Engineer: What are the target and the starting design, and how do they sit together?

The target, a DUF3194 domain-containing protein from a Candidatus Bathyarchaeota archaeon: MTERRTSLSALTYEELERICDIAEEAARKYIVSKVPKEGISDLTISVSLESSESLNINVDVEVRLSPIYGNVNVKELVRGSVKAAFKAVEKHLSSIRRMSHEQCGVHTKN

The starting nanobody, numbered sequentially rather than by an antibody scheme: QVQLQESGGGLVQAGGSLRLSCAASGGTIIPFDMAWFRQAPGKAREFAAGINRLGDSTDYEDSVKGRFTISRDNAKNTMYLQMNSLKPEDTAVYYCAARALVYDEERGRITLKNYWGKGTQVTVSS

Folding the sequences together gives this model.
């Protein structure tokens, strides 16, 4: 059996960049929905891609809160933001018509 | 983990029809894009037909266009391939393929994975 890598690489660079932007924005939106901007000392959201047997999208969130929000569970806040990123990416991929034309391998038509 | 199971293959005379099914089961992952690939004896596996999650966008390899119809029933997590006007050249193992998004919450990782069925034999005799 032949494993076709082209279905994973069928996504264009522009489409991959869009997915990363959606993940970052959703994670950021989640955090600011839970803690006002004034309470966030530092926020870094890193989205990276790894291509191997599959396409992996890694979302890493680092957040530091001001002391007046010391009762907020940072680990849960981070976990929630990553989950929000996943949901946003899933929704985007489920709605995009063009994904179906590229997902299952190379289909060359002139 | 998602598993794909094909059924409906068999032996049919040229000009006949078959309907293939691919049932998706296992895990909490719902496939969004699905397709049929086929592999004739001594040839590479090739795309035959594809369908998006909503079922409103389809694509076909030129040699099957007009004869094959792909569809899906998302309530049953099942994809179908209606194959009409079959030719000996359609003889192949037909594979169901699906693309799905997998979330690893603990690692903060989202993985776009391809899943493959084991295949079902279609033999078209002259």
């Amino acid at each position: 059996m032949t494993e076709r890598r082209t279905s994973l690489s069928a996504l264009t660079y522009e489409e991959l960049e869009r997915i990363c932007d959606i993940a970052e924005e959703a994670a950021r939106k989640y955090i600011v929905s839970k803690v006002p901007k004034e309470g966030i000392s530092d926020l870094t959201i890193s989205v990276s891609l790894e291509s191997s047997e599959s396409l992996n999208i890694n979302v890493d969130v680092e957040v530091r809160l001001s002391p007046i929000y010391g009762n907020v569970n940072v680990k849960e806040l981070v976990r929630g933001s990553v989950k929000a990123a996943f949901k946003a990416v899933e929704k985007h991929l489920s709605s995009i018509r063009r994904m179906s034309h590229e997902q299952c391998g190379v289909h060359t038509k002139n | 983990q998602v598993q794909l199971q094909e059924s409906g293959g068999g032996l049919v005379q040229a000009g006949g029809s078959l309907r293939l099914s691919c049932a998706a089961s296992g895990g909490t992952i719902i496939p969004f894009d699905m397709a049929w690939f086929r592999q004739a004896p001594g040839k590479a596996r090739e795309f035959a037909a594809g369908i998006n999650r909503l079922g409103d966008s389809t694509d076909y390899e030129d040699s099957v266009k007009g004869r094959f119809t792909i569809s899906r029933d998302n309530a049953k997590n099942t994809m179908y391939l209606q194959m009409n006007s079959l030719k000996p050249e359609d003889t192949a193992v037909y594979y169901c393929a699906a693309r799905a998004l997998v979330y690893d919450e603990e690692r903060g990782r989202i993985t776009l994975k391809n899943y493959w069925g084991k295949g079902t034999q279609v033999t078209v005799s002259s």

Analyst: All structures and binding outcomes here are computed, and none is measured. The binder's CDR3 runs alongside a target strand, with Gly108, Ile110 and Leu112 making backbone hydrogen bonds to target Val59, Ile57 and Leu55. Binder Leu101 and Tyr103 lie against the neighbouring helix around Phe86, while CDR1 and CDR2 reach target Leu93, Ser94 and His101.

Engineer: What does Asp33→Ser in CDR1 do?

Analyst: Predicted affinity is essentially unchanged, so the parent sequence stays. Asp33 has no consistent partner, whereas serine touches target Ile96. The binder repositions, gaining a salt bridge to target Arg97 but losing Leu101's contact with target Leu93, and these may cancel.

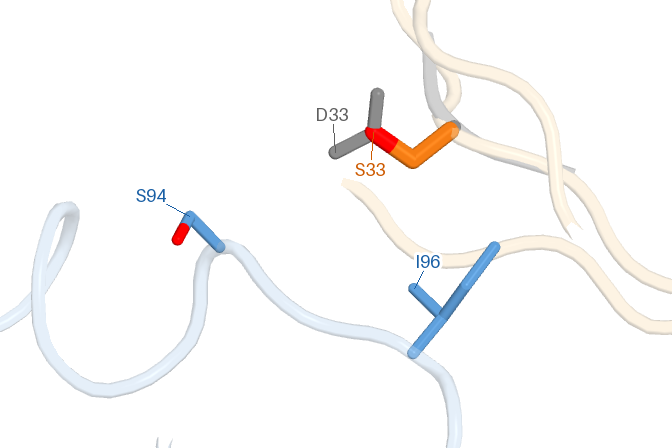
Asp33→Ser near target Ser94 and Ile96, with the old binder overlaid on the new pose, the old side chain gray, the new orange and target residues blue. Here and below, any dashes link polar atoms that lie close in one sampled model; the text follows the consensus of the predictions, so the two can differ.

Engineer: And Arg99→Gly in CDR3?

Analyst: It underperforms in silico and is dropped. Arginine only grazes target Ala10 and Leu11, yet glycine leaves no reliable placement for the binder. Contacts explain little here; glycine may make the loop too flexible.

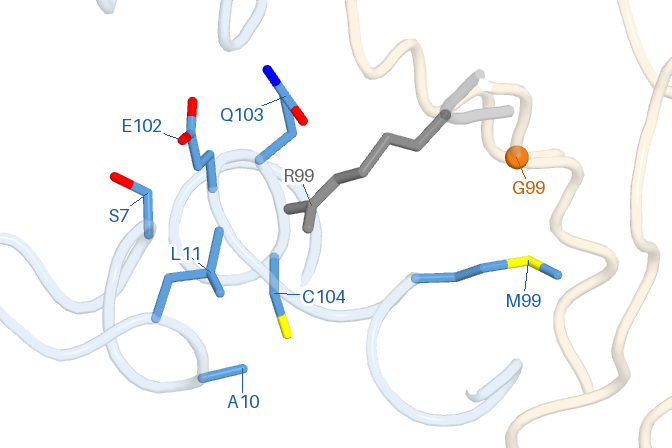
Arg99→Gly with target Ala10, Leu11 and Met99.

Engineer: How about Tyr103→Leu in CDR3?

Analyst: The modelled interaction gets much stronger, and this becomes the parent sequence. Tyrosine contacts target Val82, Lys83 and Phe86 and hydrogen-bonds to the Lys83 backbone. Leucine keeps only the side-on contact with Lys83 and Phe86, but the binder resettles and its Glu105 forms a salt bridge with Lys83. The smaller side chain probably seats better against the helix.

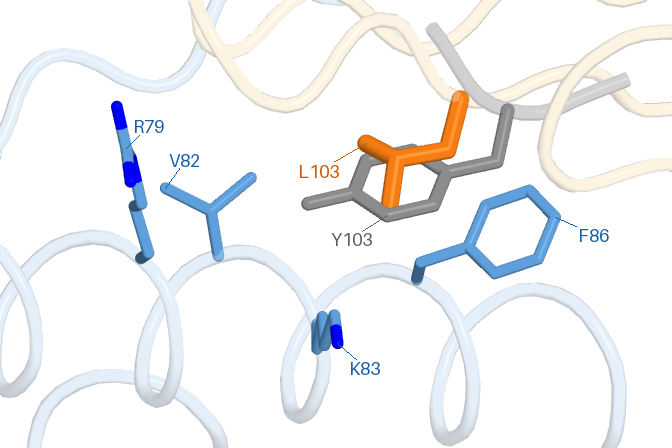
Tyr103→Leu with target Val82, Lys83 and Phe86.

Engineer: What happens with Ile110→Trp in CDR3?

Analyst: It is expected to reduce affinity sharply and is discarded. Isoleucine nestles among target Ile57, Ala85 and Phe86 while its backbone pairs with the strand. Tryptophan yields no dependable pose, probably because it overfills the space between strand and helix.

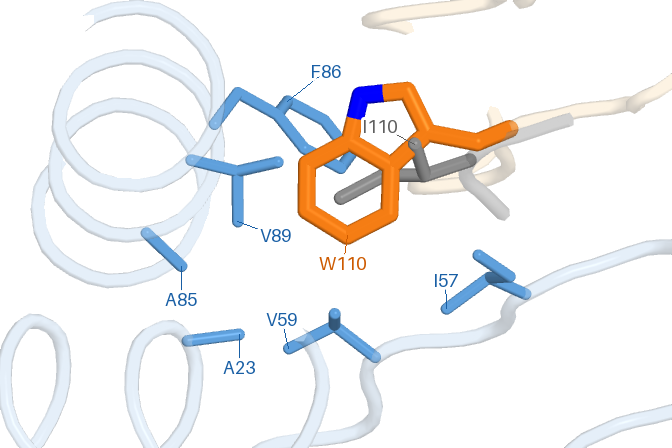
Ile110→Trp with target Ile57, Ala85 and Phe86.

Engineer: And Leu101→Val in CDR3?

Analyst: That underperforms badly in silico, so leucine stays. It spans target Phe86, Val89, Glu90 and Leu93, and with valine the complex becomes uncertain. Valine is hydrophobic too, but shorter and branched beside the backbone, so it may not reach across this patch.

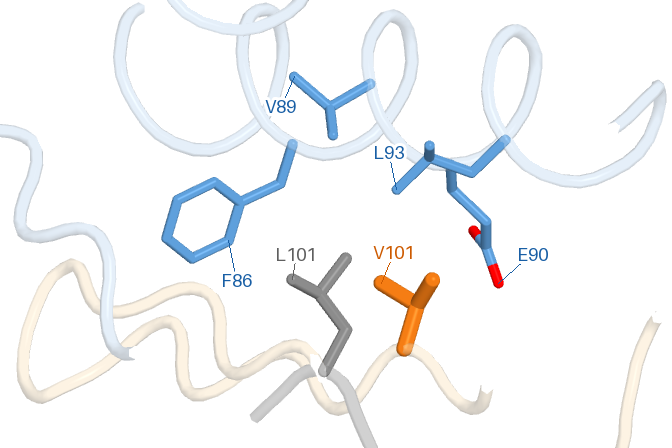
Leu101→Val with target Phe86, Val89, Glu90 and Leu93.

Engineer: What about Leu103→Trp?

Analyst: The modelled interaction gets much weaker, and the mutation is dropped. Tryptophan keeps target Phe86 but loses Lys83. Binder Leu101 also slips off Phe86, and Ile110 off target Ala85, suggesting that the large ring displaces its neighbours.

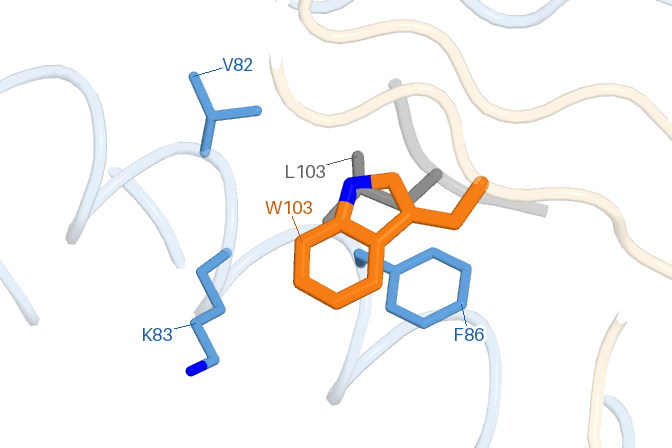
Leu103→Trp with target Lys83 and Phe86.

Engineer: Suppose Leu103→Gln comes with Ile110→Phe?

Analyst: The pair is expected to reduce affinity greatly, and neither is kept. Polar glutamine holds target Phe86 but not Lys83. Phenylalanine preserves isoleucine's contacts and adds target Val59 and Val89, so touching more residues need not mean a better fit. Either mutation could be responsible.

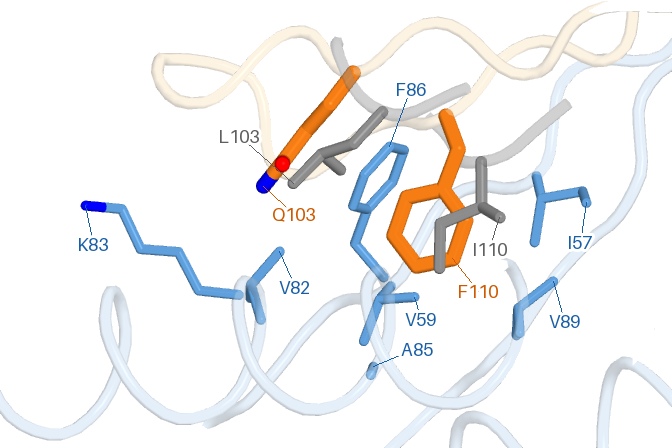
Leu103→Gln and Ile110→Phe with target Ile57, Val59, Lys83, Phe86 and Val89.

Engineer: What of Thr28→Ile and Phe32→Leu in CDR1, with Gly108→Ser and Arg109→Val in CDR3?

Analyst: This step outperforms the parent sequence in silico, and all four carry forward. Ile28 offers target Phe86 a more hydrophobic partner, and Leu32 keeps target Leu93 while releasing Glu90. Ser108 retains the backbone bond to target Val59 and adds contact with Val82. Val109, a residue type suited to strands, stays against target Asn56 but gives up a salt bridge to Glu50. The credit cannot be divided.

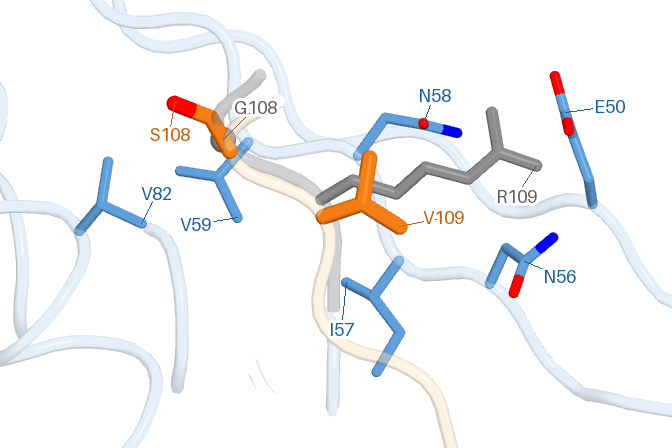
Gly108→Ser and Arg109→Val with target Glu50, Asn56, Val59 and Val82.

Engineer: How does Leu101→Tyr fare?

Analyst: Expected affinity falls steeply, so it is rejected. Leucine's seat on the target helix from Phe86 to Leu93 gives way to no trustworthy pose. With both a smaller and a larger residue doing poorly, the site seems selective for shape.

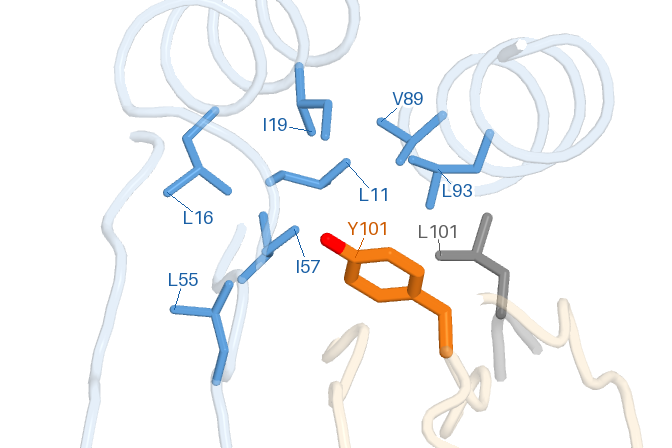
Leu101→Tyr with target Leu55, Ile57, Val89 and Leu93.

Engineer: And Asp33→Ala, Asn52→Asp in CDR2, Ser108→Asp and Thr111→Gln in CDR3, all together?

Analyst: The modelled interaction weakens greatly, and none is retained. Alanine loses Asp33's hydrogen bond to the target Met99 backbone, and Asp52 merely brushes target Arg97. Asp108 and Gln111 preserve their predecessors' contacts, although Asp108 puts a charge against hydrophobic target Val82. That or the lost bond could contribute.

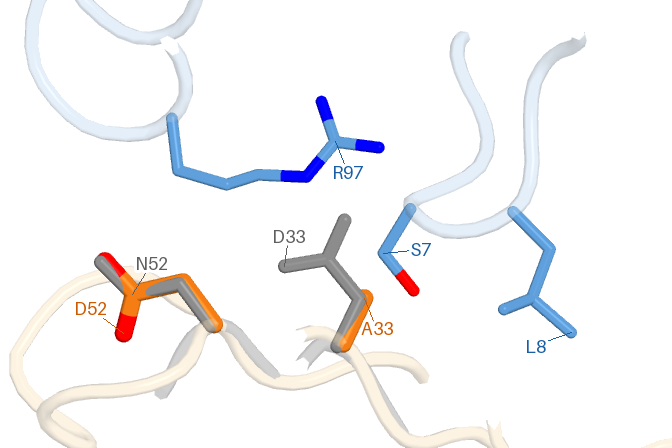
Asp33→Ala and Asn52→Asp with target Ser7, Leu8 and Arg97, the old binder overlaid on the new pose.

Engineer: What about Leu32→Val with Asn114→Lys in CDR3?

Analyst: They underperform in silico and are set aside. Valine keeps target Leu93 and adds Ser94, but lysine trades a hydrogen bond with the target Thr6 backbone for a glancing contact with Leu8. Binder Ile28 and Ile30 also leave target Phe86, which may outweigh new contacts near the target's N-terminus.

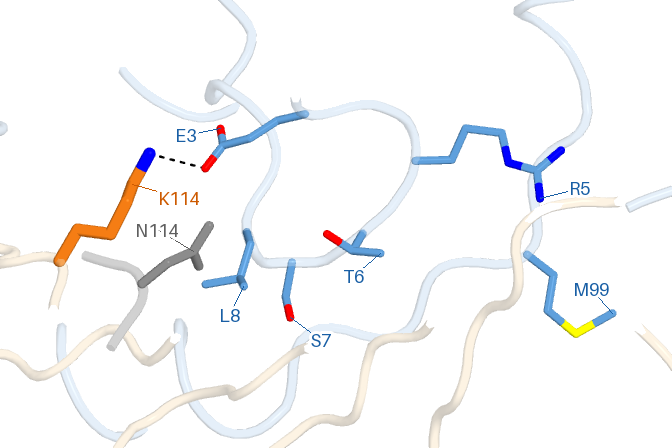
Asn114→Lys with target Thr6, Ser7 and Leu8.

Engineer: And Ser57→Glu in CDR2 with Ser108→Asp?

Analyst: These are expected to reduce affinity, so both serines stay. Ser57 has no regular partner, and glutamate scarcely reaches target His101. Asp108 keeps serine's contacts, while binder Asp33 loses its bond to target Met99. Charge beside target Val82 is again suspect, but never appears alone.

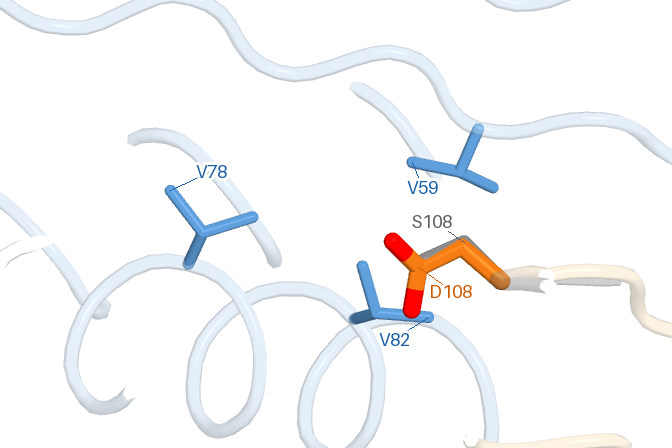
Ser108→Asp with target Val59, Val78 and Val82.

Engineer: What does Asn114→Asp do?

Analyst: It performs about level with the parent sequence in silico and is not adopted. The bond to target Thr6 disappears, and aspartate finds no lasting replacement. A salt bridge from binder Glu105 to target Arg79 may compensate.

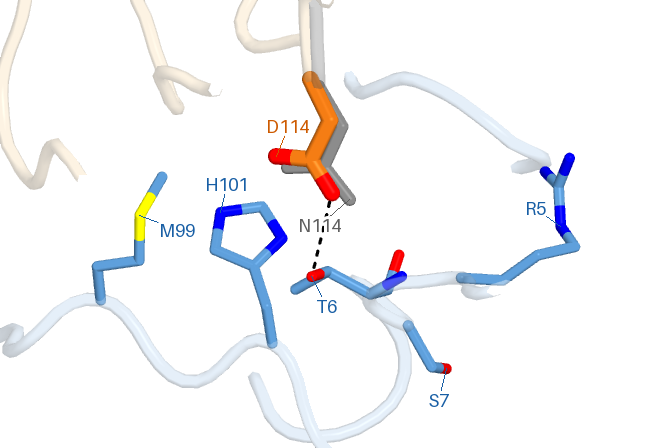
Asn114→Asp with target Arg5, Thr6 and Ser7.

Engineer: And Asn114→Asp together with Arg99→Ala?

Analyst: The modelled interaction gets stronger, and both enter the parent sequence. Arginine only skims target Arg97 and Met99, whereas alanine rests against target Leu8 and Ser9. Asp114 now hydrogen-bonds to target Ser7 and Ser9 and to the backbone of Leu8 and Ser9, and binder Asp33 pairs with Arg97. Since Asp114 alone makes no difference, alanine probably opens room for this target loop, without glycine's flexibility.

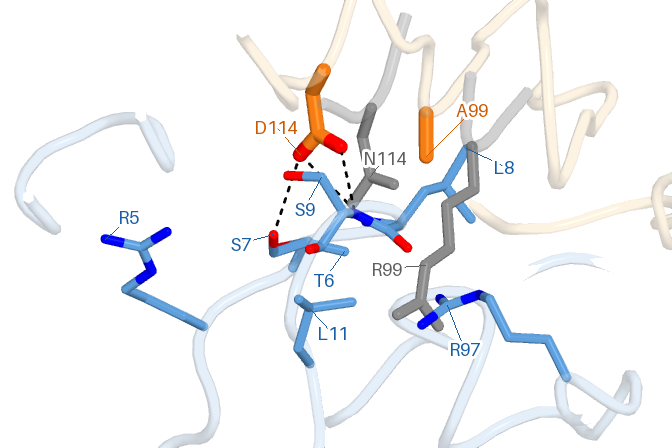
Arg99→Ala and Asn114→Asp with target Ser7, Leu8, Ser9 and Arg97.

Engineer: What about Ile28→Thr, Asp33→Asn, Leu112→Phe in CDR3 and Asp114→Leu?

Analyst: The set underperforms heavily in silico and is discarded. Thr28 loses target Phe86, and neutral Asn33 exchanges the Arg97 salt bridge for a bond to the target Leu93 backbone. Phe112 keeps the strand pairing but moves from target Ser9 and Leu11 to Leu55, Leu93 and Met99. Leu114 cannot supply aspartate's side-chain hydrogen bonds. Too much changes to blame any one mutation.

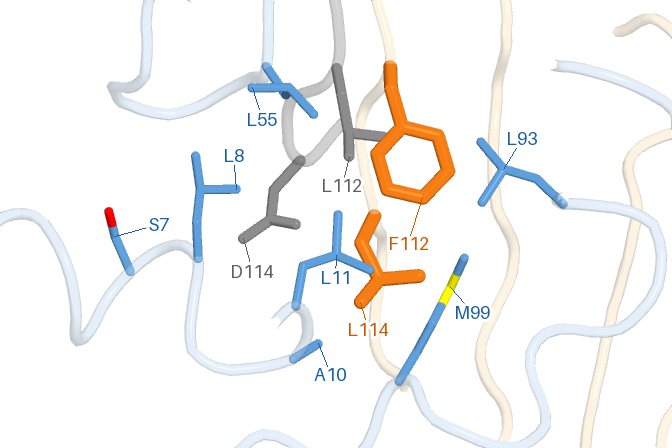
Leu112→Phe and Asp114→Leu with target Ser7, Leu8, Leu11, Leu55, Leu93 and Met99.

Engineer: And Leu103→Trp with Leu112→Asn?

Analyst: A large drop in affinity is expected, so both leucines remain. Leu103 normally meets target Lys83 and Phe86, and Leu112 meets Ser9 and Leu11, but this variant has no convincing placement. Tryptophan is already costly alone, so asparagine's share is unclear.

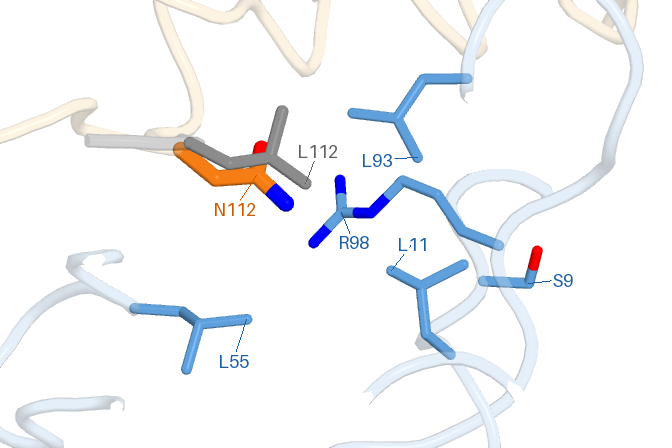
Leu112→Asn with target Ser9, Leu11 and Leu55.

Engineer: How do Arg53→His in CDR2 and Leu112→Ile do?

Analyst: The modelled interaction is far weaker, and neither carries forward. Histidine stays by target Ser94, bonding to its backbone, but loses arginine's salt bridge to Glu90. Isoleucine keeps the strand pairing yet touches target Leu55 instead of Ser9 and Leu11. Binder Asp33 and Asn52 also release target Arg97. Arginine's charge and leucine's shape could both matter.

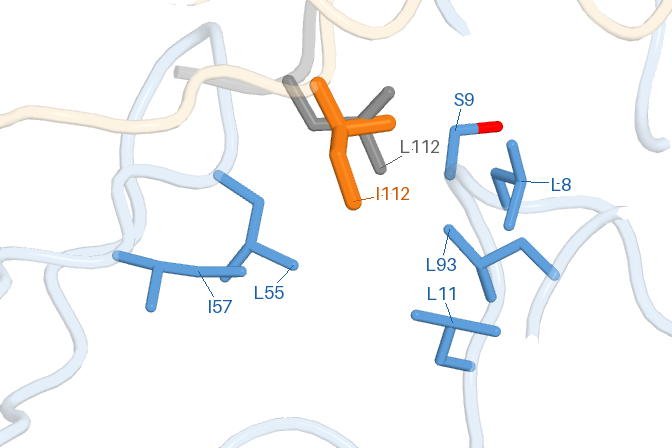
Leu112→Ile with target Ser9, Leu11 and Leu55.

Engineer: What about Leu103→Tyr with Ser108→Gly?

Analyst: These reversions are expected to reduce affinity substantially and are dropped. Tyrosine keeps target Phe86 without Lys83, and glycine has only faint contact where serine bonds to target Val59 and touches Val82. Binder Ile28 and Ile30 leave Phe86 too. This fits the earlier preference for leucine, though glycine may contribute.

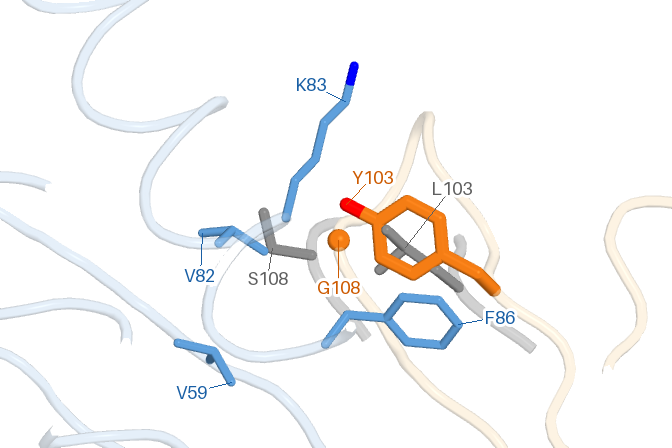
Leu103→Tyr and Ser108→Gly with target Val59, Val82, Lys83 and Phe86.

Engineer: And Leu101→Gln?

Analyst: It underperforms by a wide margin in silico, and leucine stays. The contacts with target Phe86, Val89, Glu90 and Leu93 give way to an unresolved pose. Glutamine is similar in size but polar, suggesting that this site needs hydrophobicity as well as shape.

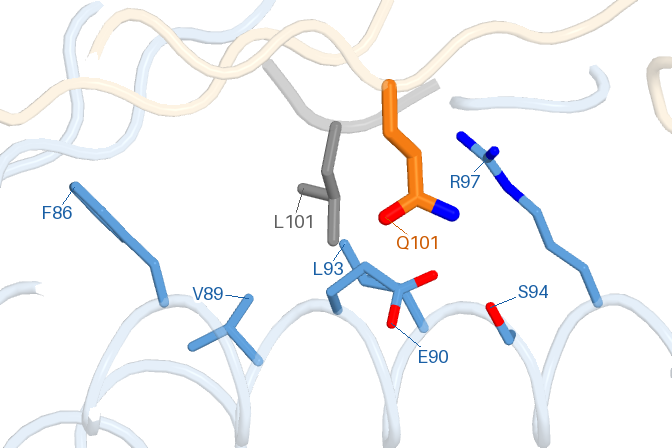
Leu101→Gln with target Phe86, Val89, Glu90 and Leu93.

Engineer: Which design comes out best overall?

Analyst: The one combining Thr28→Ile, Phe32→Leu, Arg99→Ala, Tyr103→Leu, Gly108→Ser, Arg109→Val and Asn114→Asp. It far outperforms the start in silico, with a confidently predicted interface.

Its sequence: QVQLQESGGGLVQAGGSLRLSCAASGGIIIPLDMAWFRQAPGKAREFAAGINRLGDSTDYEDSVKGRFTISRDNAKNTMYLQMNSLKPEDTAVYYCAAAALVLDEERSVITLKDYWGKGTQVTVSS

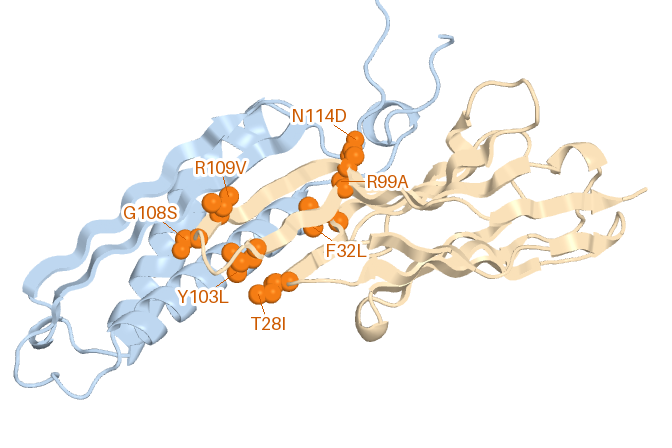
The whole final complex, with the target pale blue, the binder pale orange and side chains that differ from the start as orange spheres.

Engineer: So what does this target want from a binder?

Analyst: The predictions favor a CDR3 that pairs its backbone with target Leu55, Ile57 and Val59 while laying medium-sized aliphatic side chains against the helix around Phe86. That means leucine at binder positions 101 and 103 and isoleucine at 110, where single mutations give the clearest evidence.

They also favor binder Ala99 together with Asp114, offering room and hydrogen bonds to the target loop from Ser7 to Ser9. Evidence from combined mutations supports binder Ile28 on target Phe86, Leu32 on target Leu93, Ser108 and Val109 along the strand, Leu112 by target Leu11, and salt bridges from binder Asp33 and Arg53 to target Arg97 and Glu90.

They disfavor large aromatic rings at binder positions 101, 103 and 110, a shorter or polar residue at 101, glycine at 99 and, less certainly, negative charge at 108.